# Mutating a nanobody against a bacterial AraC family transcriptional regulator

Target sequence: MSDITSSSLDESFIQKTIKTVEEHIENPQFSVEELSSIIGMSRSNLYNKLMSITGSSPSEFIRIIRLKKSLKLLEKTQMTVAEVAYKVGFNTPKIFTHYFKEEYKMTPTEYRKQKEQSPQS

Starting nanobody, numbered sequentially: QVQLVESGGGLVQAGASLRLSCAASGSISYLLSYTMGWYRQAPGKQRELVAAIIGFFGVTNYADSVKGRFTISRDRAKNMVYLQMNSLKPEDTAVYYCNFDRTSRGREYDSWGQGTQVTVSS

In silico complex, binder last:
Amino acid sequence: MSDITSSSLDESFIQKTIKTVEEHIENPQFSVEELSSIIGMSRSNLYNKLMSITGSSPSEFIRIIRLKKSLKLLEKTQMTVAEVAYKVGFNTPKIFTHYFKEEYKMTPTEYRKQKEQSPQS
Amino acid sequence: QVQLVESGGGLVQAGASLRLSCAASGSISYLLSYTMGWYRQAPGKQRELVAAIIGFFGVTNYADSVKGRFTISRDRAKNMVYLQMNSLKPEDTAVYYCNFDRTSRGREYDSWGQGTQVTVSS
Repeated sequence: MSDITSSSLDESFIQKTIKTVEEHIENPQFSVEELSSIIGMSRSNLYNKLMSITGSSPSEFIRIIRLKKSLKLLEKTQMTVAEVAYKVGFNTPKIFTHYFKEEYKMTPTEYRKQKEQSPQS
Repeated sequence: QVQLVESGGGLVQAGASLRLSCAASGSISYLLSYTMGWYRQAPGKQRELVAAIIGFFGVTNYADSVKGRFTISRDRAKNMVYLQMNSLKPEDTAVYYCNFDRTSRGREYDSWGQGTQVTVSS
């Protein structure tokens, strides 16, 4: 594949994917099947393209986007961890905390405290 | 297999700055799926995290002892990660190691460099 051509198309695809997930972020039922339908790709092609660009499966990428969106809520609001978990589309606060810790190596509560103590990070 | 080479260490006075670089080479796929980090180890101590830049979105995390003084960054086109170290203290003296880590999906993929010595004199 051409790095220049693939890079431009890849950026467009990634931005469309992120936007689509963000538009459905509160819905915990939003699935890879729905994403593939909206993007206009088979599930297999979506998997292959996300894997080649991001190294993540579609389900992993949806989760990563949800976790990323949770950071601003933790920083900018007084929502409880449970409220944040539901707002970004996790089924339970326990599942949210598990994946947040896996991704960021700290709990959502620890993240919030870190940002209160160090506003420049 | 990813190979990592650190550079930029040295002997400096307290209050000085250094910039560490980590060059990655070899079979690098999916660079943005890695957590890329700097760790340090002083004699007789365990290796500790200094700074990390995490995943596709590049979220940063810092040890409390270096917040506001150190900045991690990366350049995906050049397969580089950097640590800008300002206001260095004698307590920052250590061997600094670069790490690229991808432990999700049932597969450990963890690569370390050889380290670069940073010595901060009072």

All structures and effects below are computed from models of the complex, not measured.

## Design 1

What does Y30N/D110E, in CDR1 and CDR3, do to the starting nanobody?

Prediction: Predicted affinity increases, making this the current lead. Binder Y30 rested against target M51, S52, T54 and G55; asparagine keeps the last two and hydrogen-bonds to the backbone of target S52 and I53. Neither residue at binder 110 touches the target steadily, so N30 is the likelier contributor, though it is not tested alone.

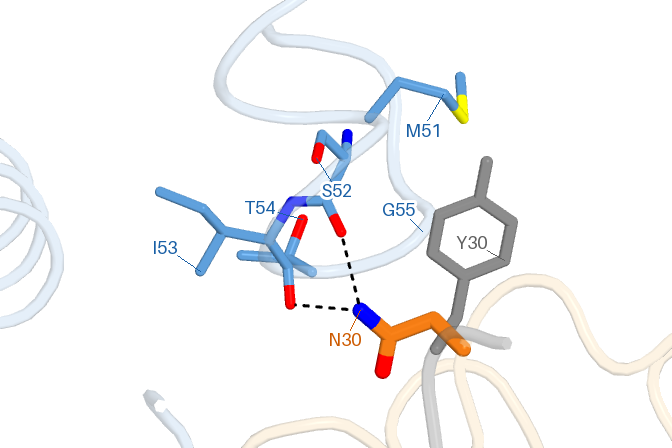
Y30N beside target M51 through G55, with the old side chain gray, the new one orange and target residues blue. These views use one predicted model apiece and draw its polar contacts as dashes; the discussion ignores those that don't recur across predictions.

## Design 2

How does F57N in CDR2 affect the current lead?

Prediction: Predicted binding is greatly reduced. Binder F57 lies against target I18, I64, I65 and K68, whereas the asparagine version cannot be placed reliably. A small polar amide is probably a poor substitute for a ring on this largely hydrophobic patch.

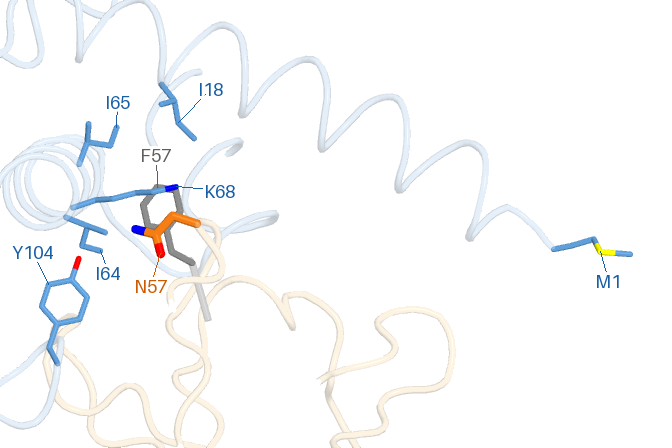
F57N with target I18, I64, I65 and K68.

## Design 3

What follows from S33L/S104F, in CDR1 and CDR3?

Prediction: The pair is predicted to be very damaging. Binder 33 still touches target G55, while binder 104 moves from target E102 to E60. Binder N30 and R105 lose their hydrogen bonds to the target, suggesting that the added bulk at one or both sites displaces the loops.

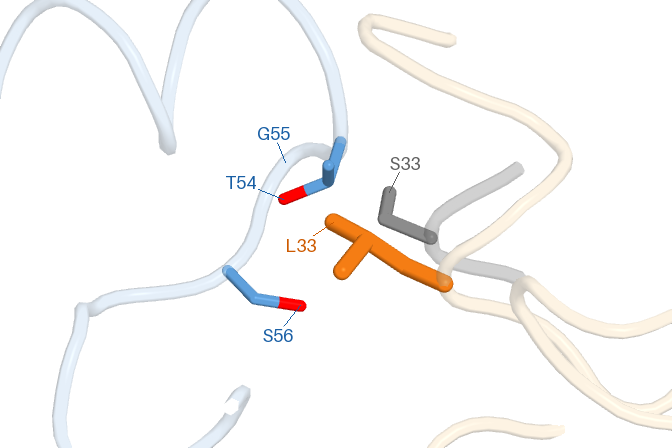
S33L near target T54, G55 and S56.

## Design 4

What happens with N61P in CDR2?

Prediction: This design is expected to be a weaker binder. Asparagine only grazes target M106 and Q114, and proline similarly brushes Y104 and M106. Such faint contacts explain little; proline may constrain the binder's backbone unfavorably.

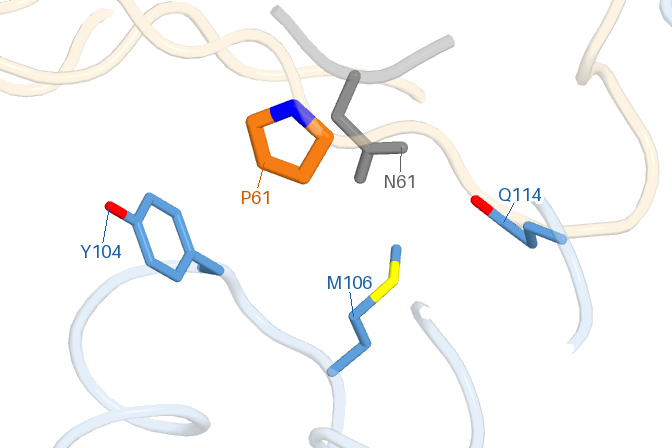
N61P near target Y104, M106 and Q114.

## Design 5

How does I54L in CDR2 fare?

Prediction: Predicted affinity decreases. Isoleucine touches target E103 and Y104, while leucine keeps only Y104, and binder T35 now reaches target K105. The two side chains are isomers, so shape may matter here.

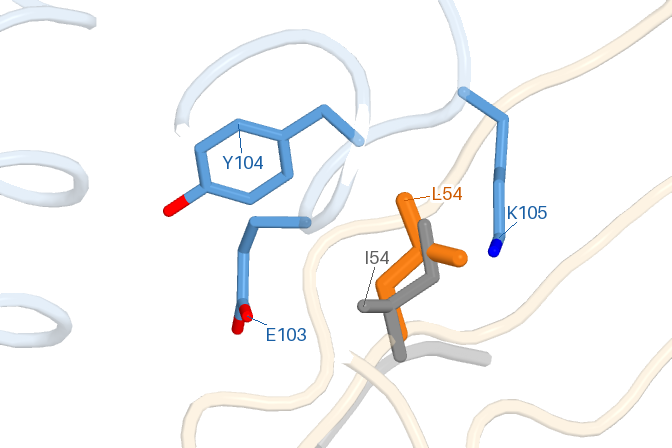
I54L beside target E103, Y104 and K105.

## Design 6

What about I54R at the same position?

Prediction: The design is predicted to bind much worse. Arginine forms a salt bridge with target E103 but leaves Y104. Binder L32 and R76 also lose target I4, and binder R105 loses target S56. The charge pair apparently cannot offset the wider disruption.

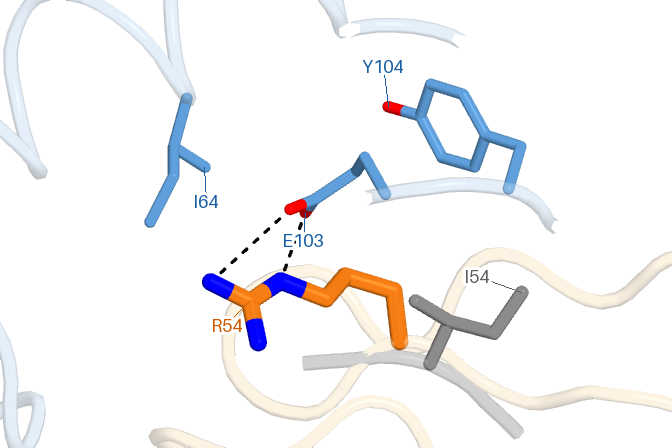
I54R with target I64, E103 and Y104.

## Design 7

What is the effect of S33F/F57K, in CDR1 and CDR2?

Prediction: Predicted binding is reduced, and the nanobody docks differently. Binder 33, formerly against target G55, now covers target I18, T54, F61, I64 and I65. Binder 57 leaves the hydrophobic patch for a salt bridge with target E60. Another phenylalanine thus takes over much of the vacated surface, suggesting that the patch favors an aromatic ring.

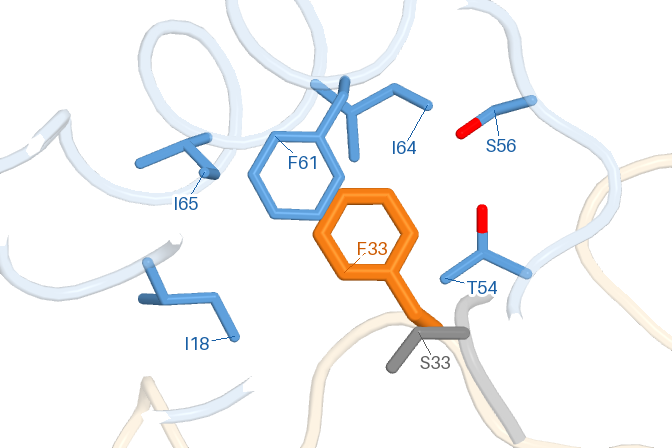
S33F with target I18, T54, F61, I64 and I65, the old binder laid onto the new pose.

## Design 8

How does the current lead respond to N61F in CDR2?

Prediction: The mutation is predicted to be tolerated, leaving the current lead in place. The ring settles against target Y104, M106 and Y111, where asparagine made only glancing contact with M106 and Q114. More contact brings no evident gain here.

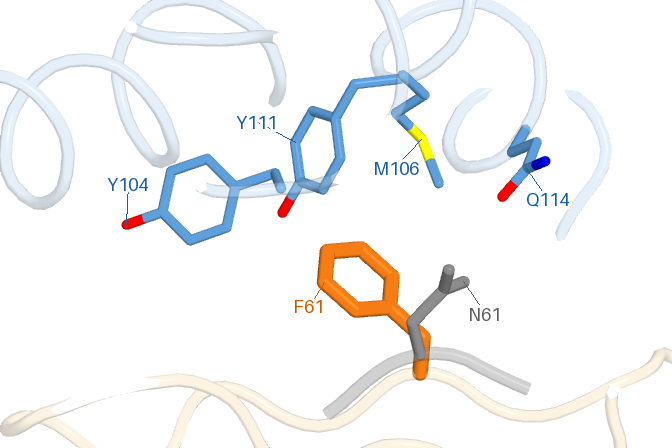
N61F with target Y104, M106, Y111 and Q114.

## Design 9

What does I54F do in CDR2?

Prediction: This is expected to be a stronger binder and becomes the current lead. Contact shifts from target E103 and Y104 to Y104 and K105, whose ring and long aliphatic stem may suit phenylalanine. Binder T35 also meets target K105, but it did so with leucine and arginine too, so that alone cannot explain the gain.

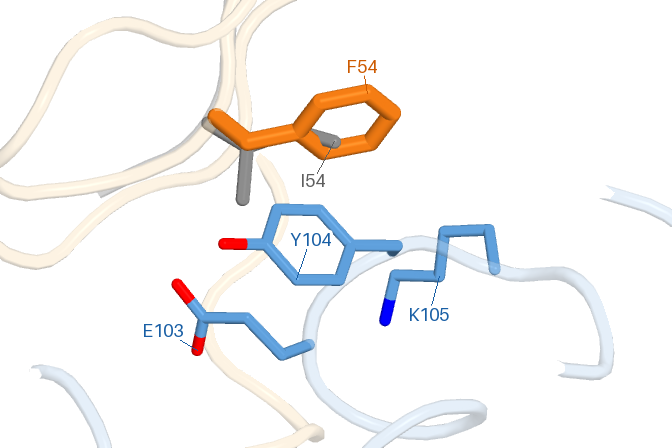
I54F beside target E103, Y104 and K105.

## Design 10

What comes of N30Y/V59W, in CDR1 and CDR2?

Prediction: Predicted affinity decreases sharply, and no dependable docking arrangement emerges. Tyrosine removes the amide that bonded to the backbone of target S52 and I53. Tryptophan may be too large for valine's place against target K68, L71 and Y104. Either or both could be responsible.

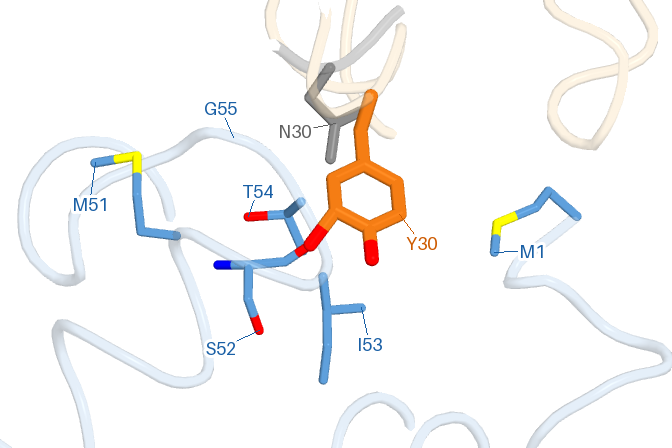
N30Y near target M51 through G55.

## Design 11

How does F56Q/N61H, both in CDR2, fare?

Prediction: The design is predicted to bind far worse, and its placement is uncertain. In the current lead, binder F56 covers target I4, I14, T54 and F61, while binder N61 hydrogen-bonds to target Q114. Putting polar glutamine on a mostly hydrophobic surface is a plausible cause, but histidine may contribute.

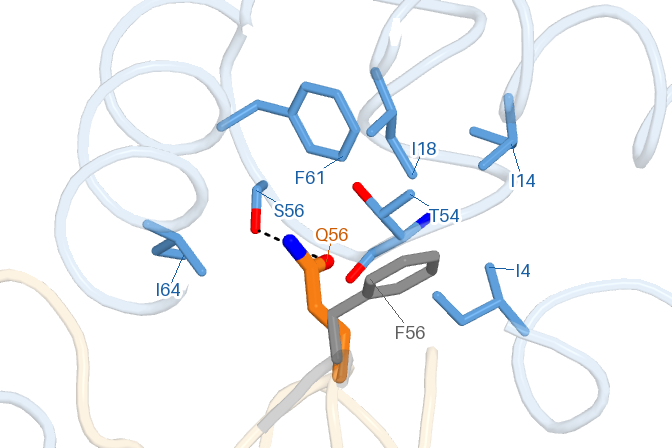
F56Q with target I4, I14, T54 and F61.

## Design 12

What happens with F54S/S104T, in CDR2 and CDR3?

Prediction: Predicted binding is improved, and both mutations enter the current lead. Binder 54 trades target K105 for E103 while keeping Y104. Binder 104, previously just skimming target E102 and E103, hydrogen-bonds to target E60. Binder L49 and A52 reach target K105, and binder N61 switches its hydrogen bond from target Q114 to the Y104 backbone. Serine may let the surfaces settle closer, though neither mutation is isolated.

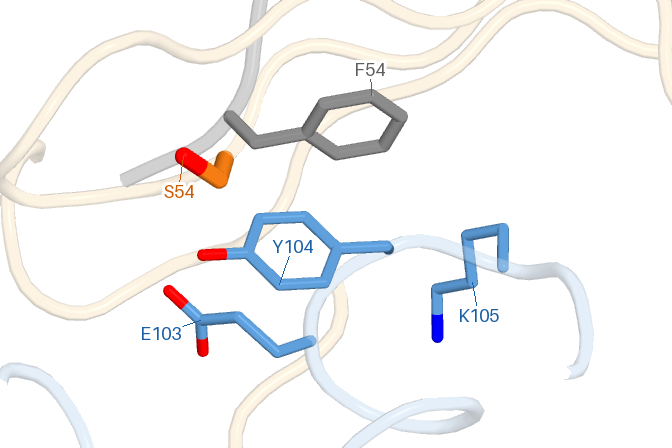
F54S beside target E103, Y104 and K105.

## Design 13

What is the effect of N30Y/V59L, in CDR1 and CDR2?

Prediction: This design is expected to be a much weaker binder. Tyrosine touches target M51 and G55 without asparagine's hydrogen bonds to the target backbone. Leucine retains valine's partners, target K68, L71 and Y104, but binder L49 and N61 lose target K105 and Y111, respectively. The missing bonds may matter, as may leucine's extra bulk.

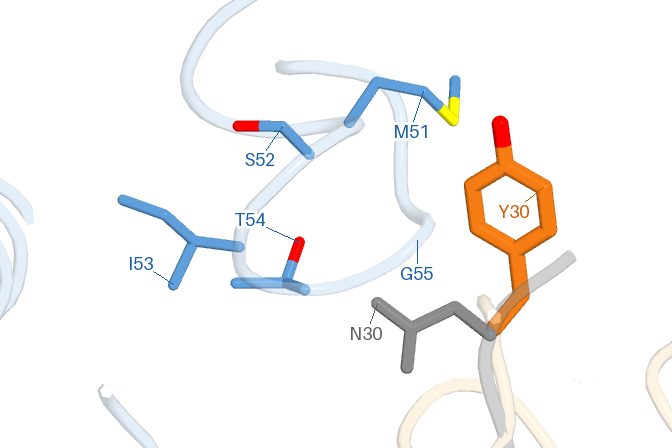
N30Y beside target M51 through G55.

## Design 14

What does S54H/F56L do in CDR2?

Prediction: Predicted affinity decreases. Histidine keeps serine's contacts and adds a hydrogen bond to target E103. Leucine retains target I4 and F61 but loses I14 and T54, and neighboring binder F57 loses target I18. Thinner hydrophobic coverage may outweigh the new bond.

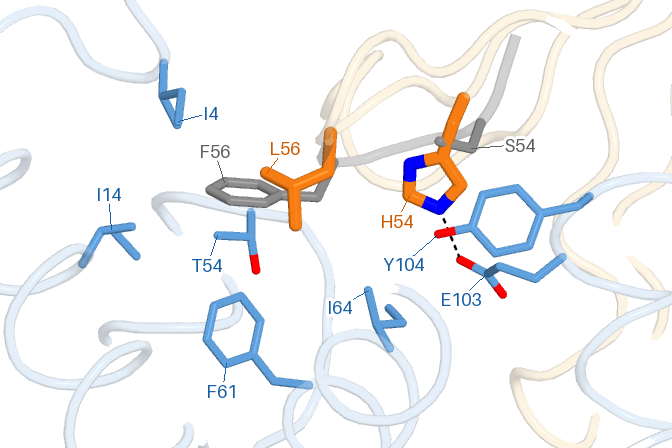
S54H/F56L with target I4, I14, T54, F61, E103 and Y104.

## Design 15

How does F56Y in CDR2 compare?

Prediction: Predicted binding is essentially unchanged, so the current lead stays. Tyrosine loses target I4 but keeps I14, T54 and F61. The retained ring probably supplies most of what this site needs.

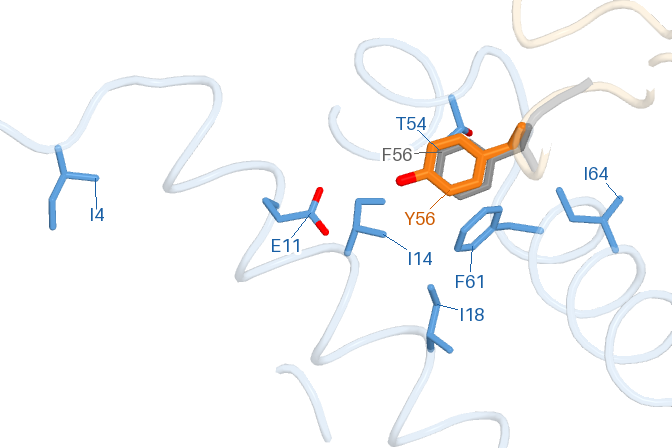
F56Y with target I4, I14, T54 and F61.

## Design 16

What follows from T104H in CDR3?

Prediction: Histidine is predicted to be tolerated but is not carried forward. Threonine's hydrogen bond to target E60 gives way to packing against target E60, R63 and Y99 and hydrogen bonds with R63, E103 and E102. Binder T103 loses its own bond to target E102, so gains and losses may cancel.

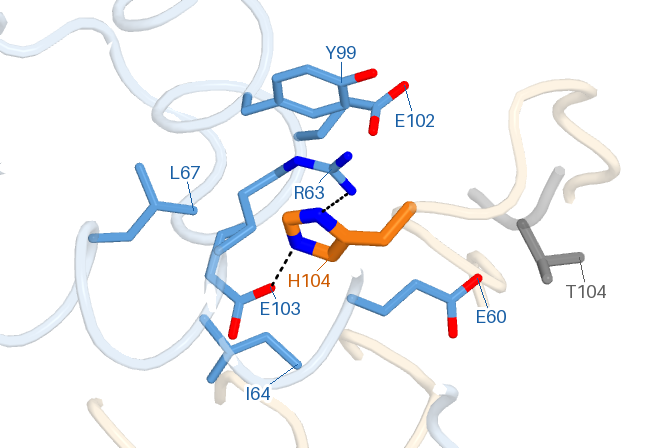
T104H with target E60, R63, Y99, E102 and E103, the old binder laid onto the new pose.

## What this target wants from a binder

Design 12 is best overall, carrying Y30N/I54S/S104T/D110E relative to the start. It is predicted to bind far better, with a confidently modelled interface.

Final sequence: QVQLVESGGGLVQAGASLRLSCAASGSISNLLSYTMGWYRQAPGKQRELVAAISGFFGVTNYADSVKGRFTISRDRAKNMVYLQMNSLKPEDTAVYYCNFDRTTRGREYESWGQGTQVTVSS

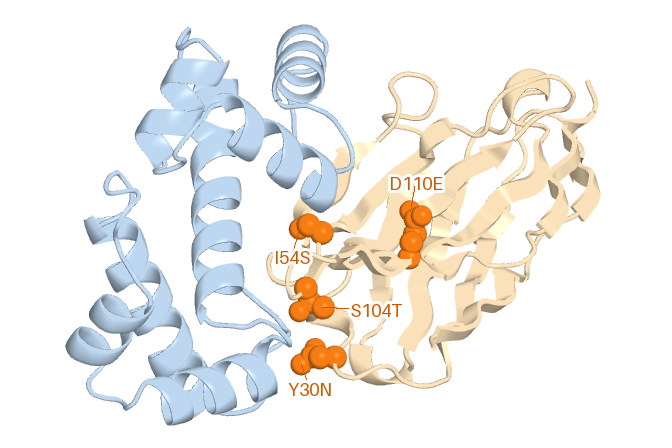
The final complex, with the target pale blue, the binder pale orange and side chains that differ from the start as orange spheres.

The predictions favor an aromatic pair in CDR2: phenylalanine or tyrosine at binder 56, against target I14, T54 and F61, and phenylalanine at binder 57, against target I18, I64, I65 and K68. Beside them, they favor keeping compact V59 against target K68, L71 and Y104, although larger residues were tried only alongside N30Y.

Around this core, the models favor binder N30 bonding to the backbone of target S52 and I53, a small serine at binder 33, and polar threonine or histidine at binder 104 near target E60. Binder 54 follows no simple size rule: phenylalanine is predicted to be advantageous, as is serine combined with T104. Binder 61 accepts asparagine or phenylalanine.

The predictions argue against nonaromatic residues at binder 56 or 57, leucine or arginine at 54, and proline at 61. An added hydrogen bond or salt bridge does not by itself ensure better predicted binding.